# Refining a nanobody against a Virgibacillus Fic protein

The target was a putative adenosine monophosphate-protein transferase, Fic, from Virgibacillus, possibly just one domain of it. The binder was a 112-residue nanobody. All structures and effects described here are a structural model's predictions, unverified by experiment.

Target sequence: MKGETRFCQAQYIESNLNDLFRKLNREPVWETRDQAKKQLAFYKSELNMIHPFRGGTGRVSRLIIREAARNHRYNWDFGRIDSALYTKTMIRSVIDVSSLQSLFHQTLTTCH

Starting nanobody: EVQLVESGGGLVQAGGSLRLSCVASGITFDNFLMAWYRQPPGNERDWVATIRWLGTFYADSVKGRFTVSRDNAKNTLYLQMNSLEPEDTATYYCWDQINNIWGQGTLVTVSS

Predicted starting complex, target first:
């Protein structure tokens, strides 16, 4: 009956992941840092919901998001993120992404 | 200017139904992170429902009675409220989580 908590069921992980990457690959250039933090919060939270990489899922997901940011000319320095703050932020992001947006605001910089 | 406008509130007898609408203007409505909150008289805002790219989520108090949905062609978020109870009396707000924009609210009063 707690049926609604949800990371993606295993049988849908690959198709949802492919759909999410297809959407990401069609993104127009993120013209401002504000747009980048908003879109990265969306993708990070949706990737978290899919939960595709058991046994290290958080690290691989963060590397994917860092690469996405770099493709849009932003560096994401997730090495400065306090681990407890990161965990709370990701749990909250299921229903409210505002803390995740703040995390990106504090940790994104422009690539040189 | 960017804004969200709720409508559809009103007075309804317990057990009745209402459909709330939230129309977005000045925003690209391809952002799938939207929510409904409510503020009962004299209380803080409480989370009601979230709609994400990958699914919908509900507070325990409204599960099975409320349904959130969206119509992207109309830039509109909906909240279908069935089996209304006096405890559902509140001002209902829609929230664009990504852009951090709140509507002005629409009052729902459920009489016994």
């Amino acid at each position: 009956m707690k049926g609604e908590t949800r990371f993606c069921q295993a049988q849908y992980i690959e198709s949802n992941l492919n759909d999410l990457f297809r959407k990401l690959n069609r993104e127009p250039v993120w013209e401002t840092r504000d747009q980048a933090k908003k879109q990265l919060a969306f993708y990070k939270s949706e990737l978290n919901m899919i939960h595709p990489f058991r046994g290290g899922t958080g690290r691989v997901s963060r590397l994917i998001i860092r690469e996405a940011a770099r493709n849009h000319r932003y560096n994401w320095d997730f090495g400065r993120i306090d681990s407890a703050l990161y965990t709370k932020t990701m749990i909250r992001s299921v229903i409210d992404v505002s803390s995740l947006q703040s995390l990106f605001h504090q940790t994104l910089t422009t690539c040189h | 200017e960017v804004q969200l406008v709720e409508s559809g509130g009103g007075l309804v007898q317990a057990g009745g139904s209402l459909r709330l609408s939230c129309v977005a203007s000045g925003i690209t409505f391809d952002n799938f992170l939207m929510a409904w909150y409510r503020q009962p008289p004299g209380n803080e805002r409480d989370w009601v429902a979230t709609i994400r790219w990958l699914g919908t989520f509900y507070a325990d108090s409204v599960k099975g009675r409320f349904t959130v949905s969206r119509d992207n062609a109309k830039n509109t978020l909906y909240l279908q409220m069935n089996s209304l109870e006096p405890e559902d009396t509140a001002t209902y707000y829609c929230w664009d989580q990504i852009n951090n924009i709140w509507g002005q609210g629409t009052l729902v009063t459920v009489s016994s």

Numbering runs sequentially along each chain, without an antibody scheme. Edits always refer to the binder.

The starting design sat on a mostly helical surface. In CDR2, R52 formed a salt bridge with target E46 and hydrogen bonds with target S45, S93 and V94, while W53, L54 and F57 covered neighboring side chains. Binder W47 and T50 met target I95, and L33 in CDR1 lay against target F42 and V97. CDR3 reached target K38, I95 through V97, and Q101. This design served as the first lead.

## 1. Positions 52, 54 and 57

The edits R52->K, L54->V and F57->G were predicted to impair binding. Lysine kept several of arginine's hydrogen bonds but lost the salt bridge to target E46. Valine preserved leucine's contacts, whereas glycine gave up the packing against target M49 and V94. New bonds to target E4 and R6 apparently did not compensate, and the starting design remained the current lead.

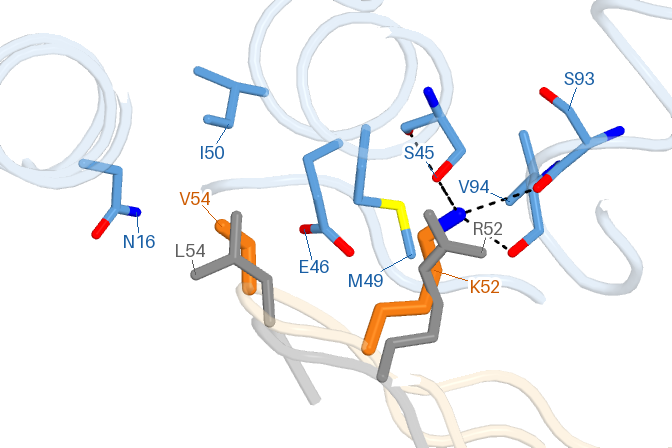
R52->K and L54->V near target E46, M49 and I50, with old side chains gray, new ones orange and target residues blue. Here and below, any dashes link polar atoms that lie close in one sampled model; the discussion ignores those that don't recur across predictions.

## 2. Positions 29, 54 and 57

With F29->S, L54->I and F57->V, the nanobody was predicted to bind more tightly. Isoleucine traded target N16 for M49 while keeping I50, and valine still covered target V94. S29 only grazed the target, but nearby N31 gained a hydrogen bond to target K23. Branched side chains may suit the nonpolar patch under CDR2, though no edit could be credited alone. All three entered the current lead.

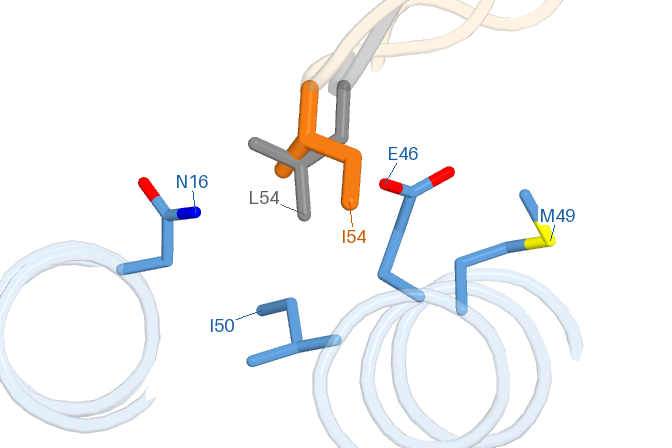
L54->I among target N16, E46, M49 and I50.

## 3. Positions 32, 50 and 52

Combining F32->V, T50->S and R52->L was predicted to destabilize the complex severely. The model could not place this binder reliably, so its contacts were unknown. Leucine can form neither arginine's salt bridge nor its side-chain hydrogen bonds, making it a plausible cause. The edits were dropped.

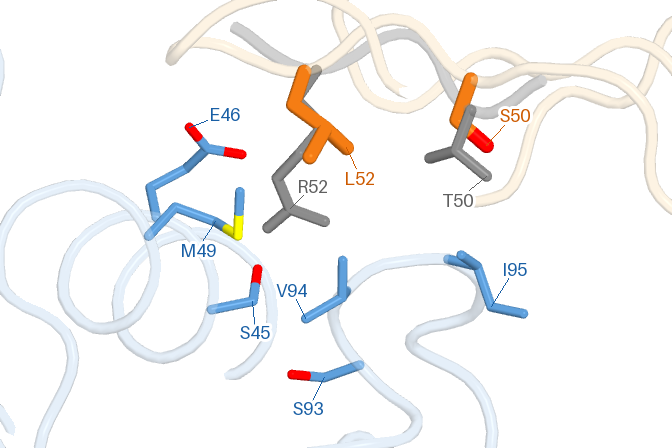
R52->L and T50->S laid onto the earlier pose, near target S45, E46 and I95.

## 4. Position 97

On its own, Q97->Y was predicted to weaken binding greatly. Glutamine had hydrogen-bonded to the backbone of target I95 and V97, and tyrosine kept only the first bond. Binder W95 also lost contact with target D96. A slim amide probably fits this stretch of backbone better than a rigid ring, and Q97 stayed.

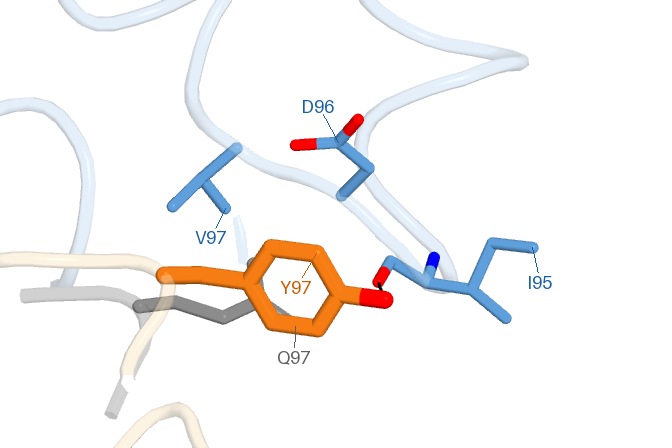
Q97->Y beside target I95, D96 and V97.

## 5. Positions 30 and 57

The pair D30->F and V57->A was predicted to impair binding sharply. Position 30 kept its backbone bond to target K23 but lost a charge that complemented that lysine. Alanine no longer reached target V94, and binder I54 slipped off target M49. Thinner nonpolar packing may have contributed, and neither edit was kept.

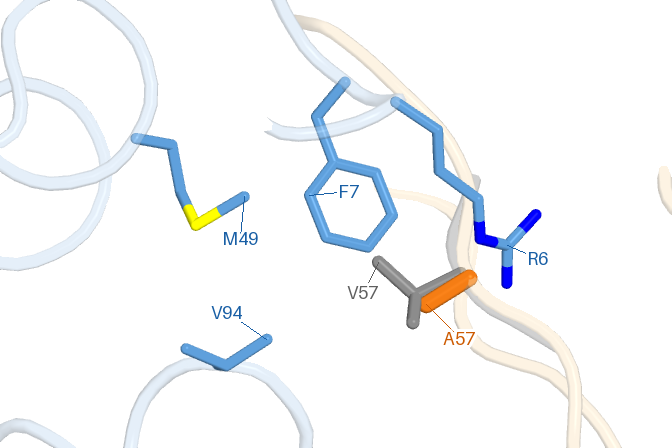
V57->A near target M49 and V94.

## 6. Positions 33 and 98

A design with L33->G and I98->L was predicted to bind far more weakly. Glycine left nothing to rest against target V97, and leucine at 98 retained target K38 but lost F42. Both edits thus uncovered hydrophobic surface, a likely cost. The current lead was unchanged.

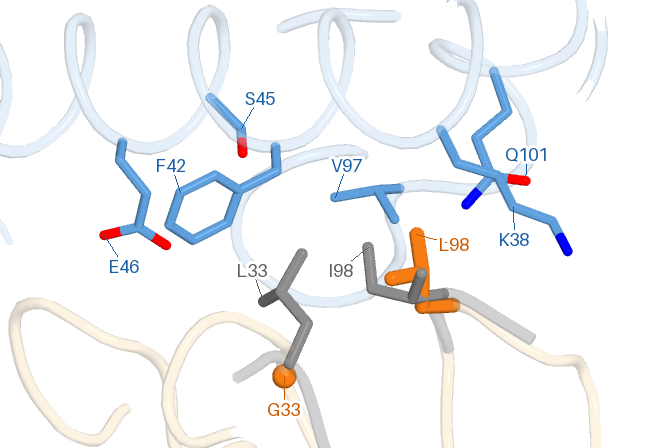
I98->L and L33->G around target K38, F42 and V97.

## 7. Positions 31, 50 and 95

Together, N31->H, T50->M and W95->K were predicted to leave binding about the same. Histidine preserved asparagine's hydrogen bonds to target K23 and Q39 and added contact with target Y43. Methionine still touched target I95 but lost threonine's hydrogen bond, while lysine hardly reached target D96. Gains and losses may have canceled, and the design was not adopted.

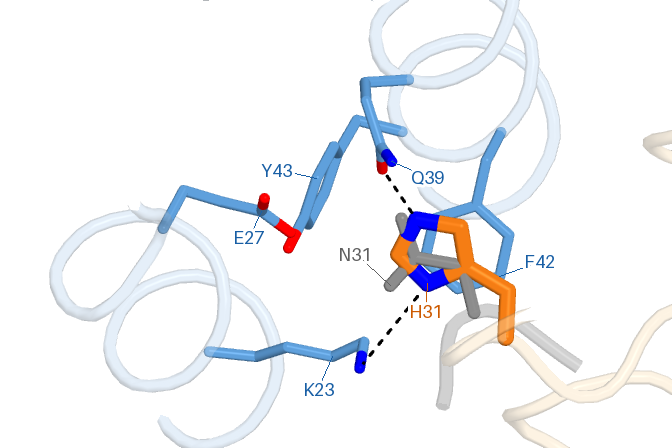
N31->H among target K23, Q39, F42 and Y43.

## 8. Positions 33 and 99

The edits L33->Q and N99->S were predicted to stabilize the complex. Glutamine left target V97 to lie against F42 and hydrogen-bond with target S45 and E46. Serine, like asparagine before it, only brushed target K38. The visible gain was mainly at 33, although that edit was not tested separately. Both joined the current lead.

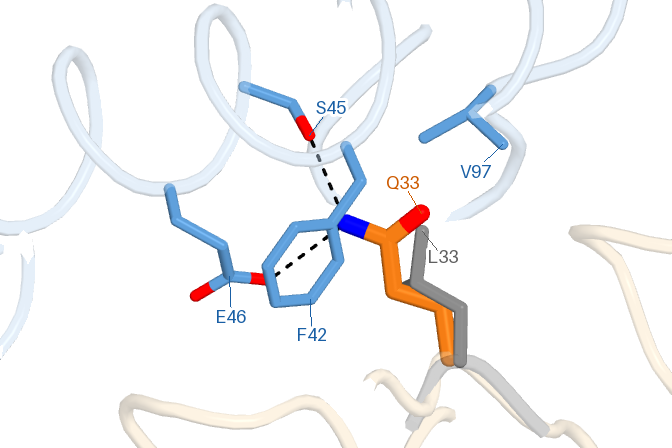
L33->Q near target F42, S45, E46 and V97.

## 9. Positions 32, 98 and 99

Introducing F32->P, I98->V and S99->D was predicted to impair binding. Aspartate gained a salt bridge to target K38, which valine also touched. However, binder N31 lost its bond to target E27, and both N31 and W53 lost packing against target K23. Proline may have reshaped CDR1, outweighing the new charge pair. The design was set aside.

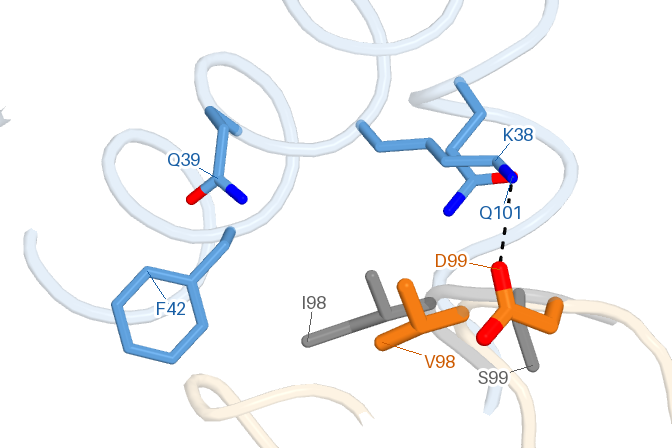
I98->V and S99->D near target K38, F42 and Q101.

## 10. Positions 32, 50 and 58

With F32->Y, T50->W and Y58->H, the complex was predicted to be strongly destabilized. Positions 32 and 58 made only glancing contact. Tryptophan touched target I95 without threonine's hydrogen bond, the binder shifted, and its W47 lost I95. Since methionine had been tolerated in design 7, the ring's bulk seemed a likelier problem than the missing bond. The current lead stood.

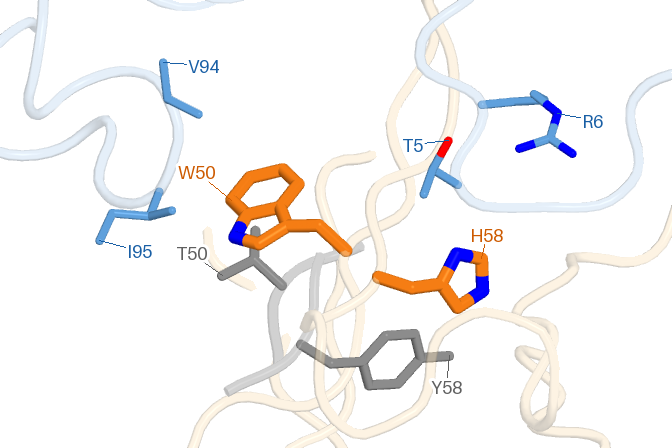
T50->W and Y58->H near target T5, R6, V94 and I95.

## 11. Position 31

The single edit N31->Y was predicted to impair binding severely. Asparagine had hydrogen-bonded to target K23, E27 and Q39 and rested against F42, whereas tyrosine made no lasting contact. This polar site had accepted histidine, so tyrosine was probably too large. N31 was retained.

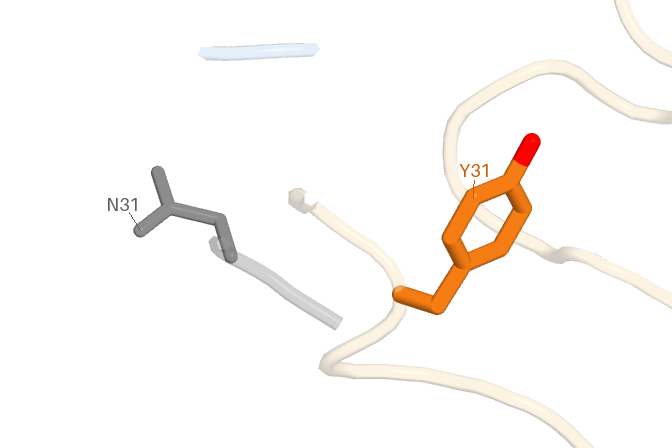
N31->Y with the old binder laid onto the new pose, where no target residue is close enough to draw.

## 12. Position 33

Making Q33->V alone was predicted to improve binding. Valine gave up the hydrogen bonds to target S45 and E46 and settled against target V97. Elsewhere, binder I54, W95 and I98 gained contact with target E46, S98 and K38, respectively. Leucine had also touched V97, so that contact alone did not explain the result; a compact side chain may have let the surrounding loops sit better. V33 entered the current lead.

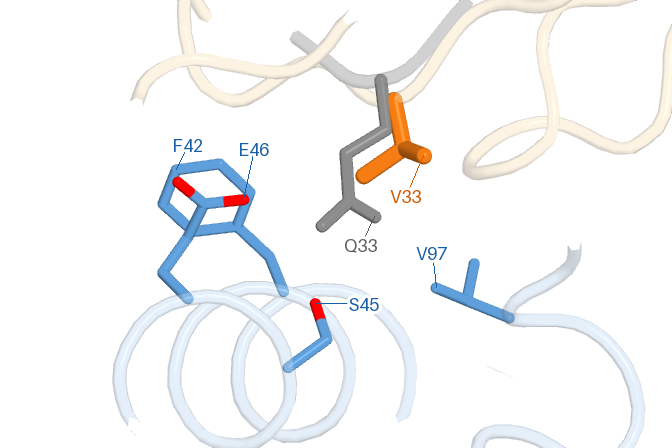
Q33->V near target F42, S45, E46 and V97.

## 13. Positions 53 and 59

The design carrying W53->N and A59->T was predicted to bind more weakly. Tryptophan had spanned target D19, L20, K23, F42 and E46, while asparagine merely skimmed K23. Position 59 lay off the interface before and after, so losing the broad aromatic surface was the likelier cause. Both edits were discarded.

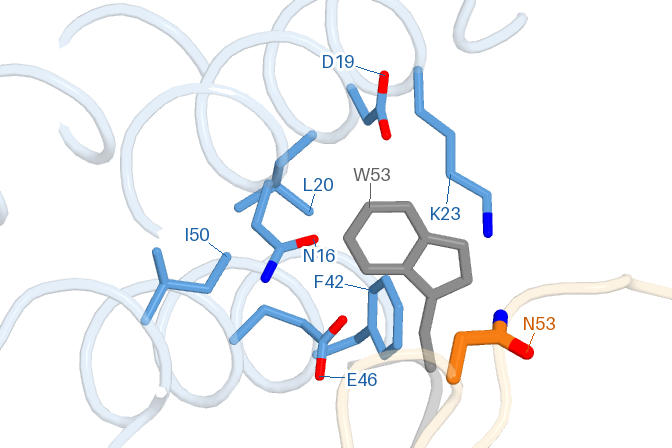
W53->N facing target D19, L20, K23, F42 and E46.

## 14. Positions 58, 95 and 98

The combination Y58->W, W95->L and I98->W was predicted to destabilize the complex. Position 58 stayed clear of the target. Leucine lost the old tryptophan's contacts with target D96 and S98, and the new ring at 98 exchanged target F42 for Q39. Either loss could have loosened CDR3, and the current lead was kept.

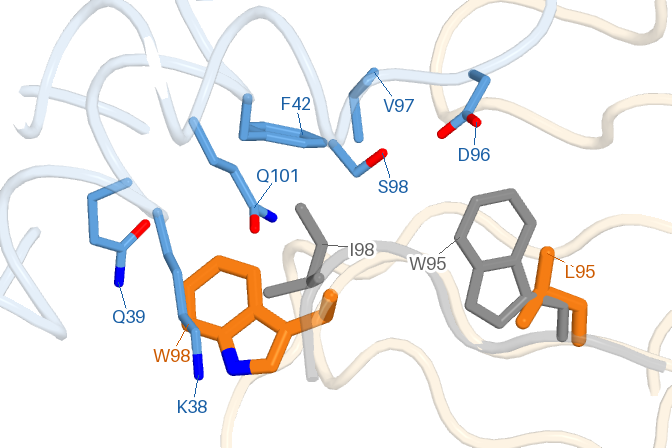
I98->W and W95->L near target K38, Q39, F42 and D96.

## 15. Positions 50 and 52

Pairing T50->M with R52->W was predicted to impair binding drastically. No trustworthy binding geometry emerged. Because M50 had been tolerated earlier, suspicion fell on tryptophan, a bulky, neutral replacement for the arginine paired with target E46. Neither edit went forward.

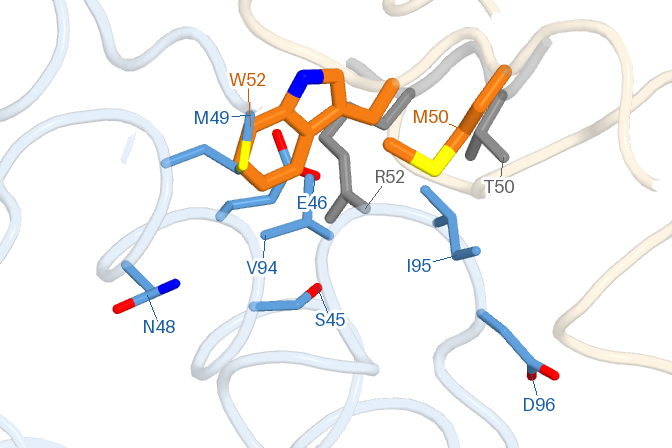
R52->W and T50->M laid onto the earlier pose, near target E46, M49 and I95.

## 16. Positions 29 and 54

After S29->K and I54->Q, the nanobody was predicted to bind much more weakly. Glutamine added hydrogen bonds to target E46 but lost isoleucine's contact with target N16 and M49. Lysine found no partner, and neighboring D30 lost a salt bridge to target K23. The added bonds apparently could not repay these losses, and the design was rejected.

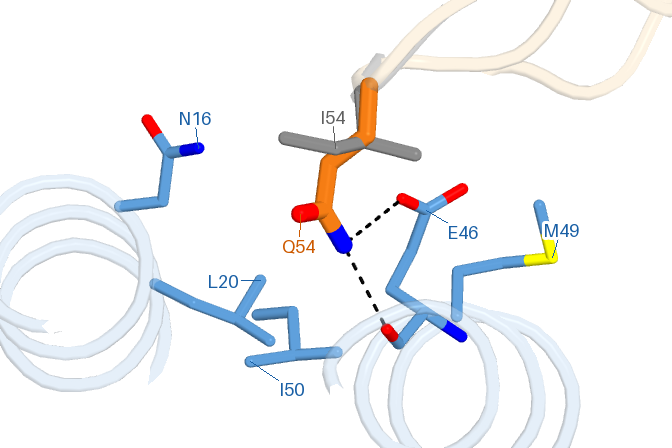
I54->Q among target N16, E46, M49 and I50.

## 17. Positions 52 and 57

The edits R52->D and V57->I were predicted to destabilize the complex greatly. The binder's placement was too uncertain to read contacts from. Isoleucine was a mild change from the valine on target V94, whereas aspartate put a short, negative side chain where arginine had met target E46, inviting repulsion. The current lead remained.

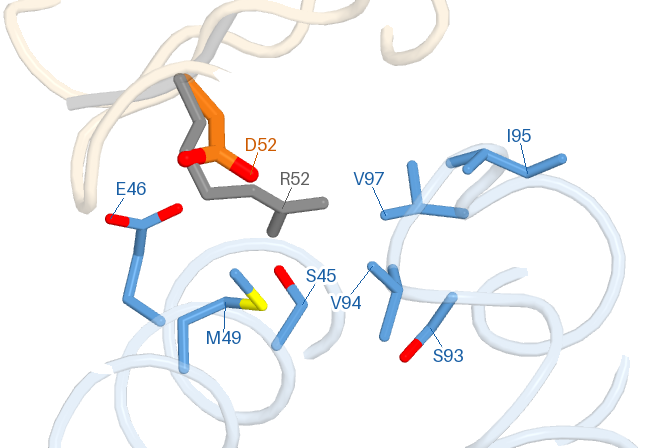
R52->D laid onto the earlier pose, near target S45, E46 and V94.

## 18. Position 52

By itself, R52->Q was predicted to impair binding severely. Glutamine still hydrogen-bonded to target S45 and E46 and touched M49, but lost the salt bridge and the bonds to the backbone of target S93 and V94. This suggested that arginine's charge and reach let it tie two target helices together. R52 stayed.

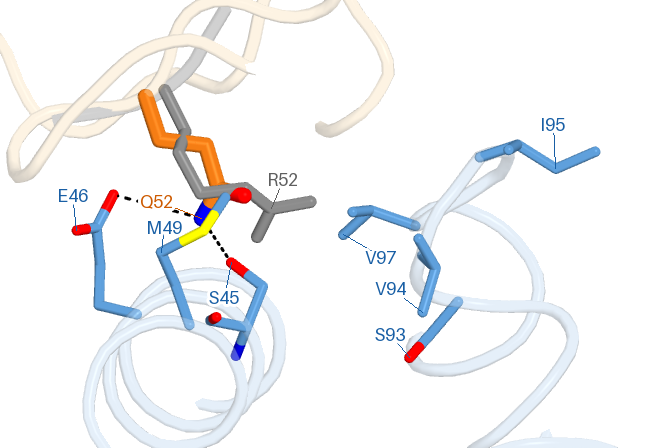
R52->Q between target S45, E46, S93 and V94.

## The final design

Design 12 was the best overall and was predicted to bind far more tightly than the start, with a confidently modelled interface. Its net edits were F29->S, L33->V, L54->I, F57->V and N99->S.

Final nanobody: EVQLVESGGGLVQAGGSLRLSCVASGITSDNFVMAWYRQPPGNERDWVATIRWIGTVYADSVKGRFTVSRDNAKNTLYLQMNSLEPEDTATYYCWDQISNIWGQGTLVTVSS

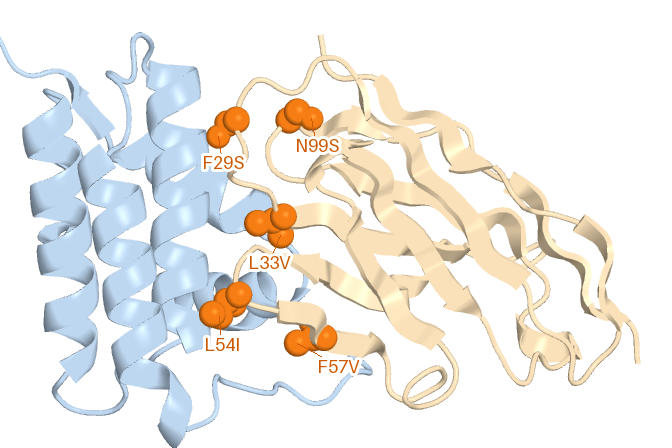
The final complex, with the target pale blue, the binder pale orange and side chains that differ from the start as orange spheres.

## What this target wants from a binder

The predictions favored arginine at binder position 52, pairing with target E46 and reaching the backbone of target S93 and V94. Every design replacing it fared worse, even with lysine. They also favored modestly sized polar residues at 31, facing target K23, E27 and Q39, and at 97, along the backbone of target I95 and V97. Tyrosine was very costly at both.

Around these anchors, the model preferred nonpolar packing: valine at binder 33 against target V97, tryptophan at 53 over target L20 and F42, isoleucine at 54 on target M49 and I50, valine at 57 on target V94, and isoleucine at 98 against target K38 and F42. Only position 33 was varied alone, so the others are less certain. Binder W47 and T50 against target I95, and D30 beside target K23, completed the favored arrangement.

The predictions argued against stripping positions 33, 53 or 57 of their packing, crowding position 50 with a large ring, or counting on a new polar bond to make up for a poorer overall fit.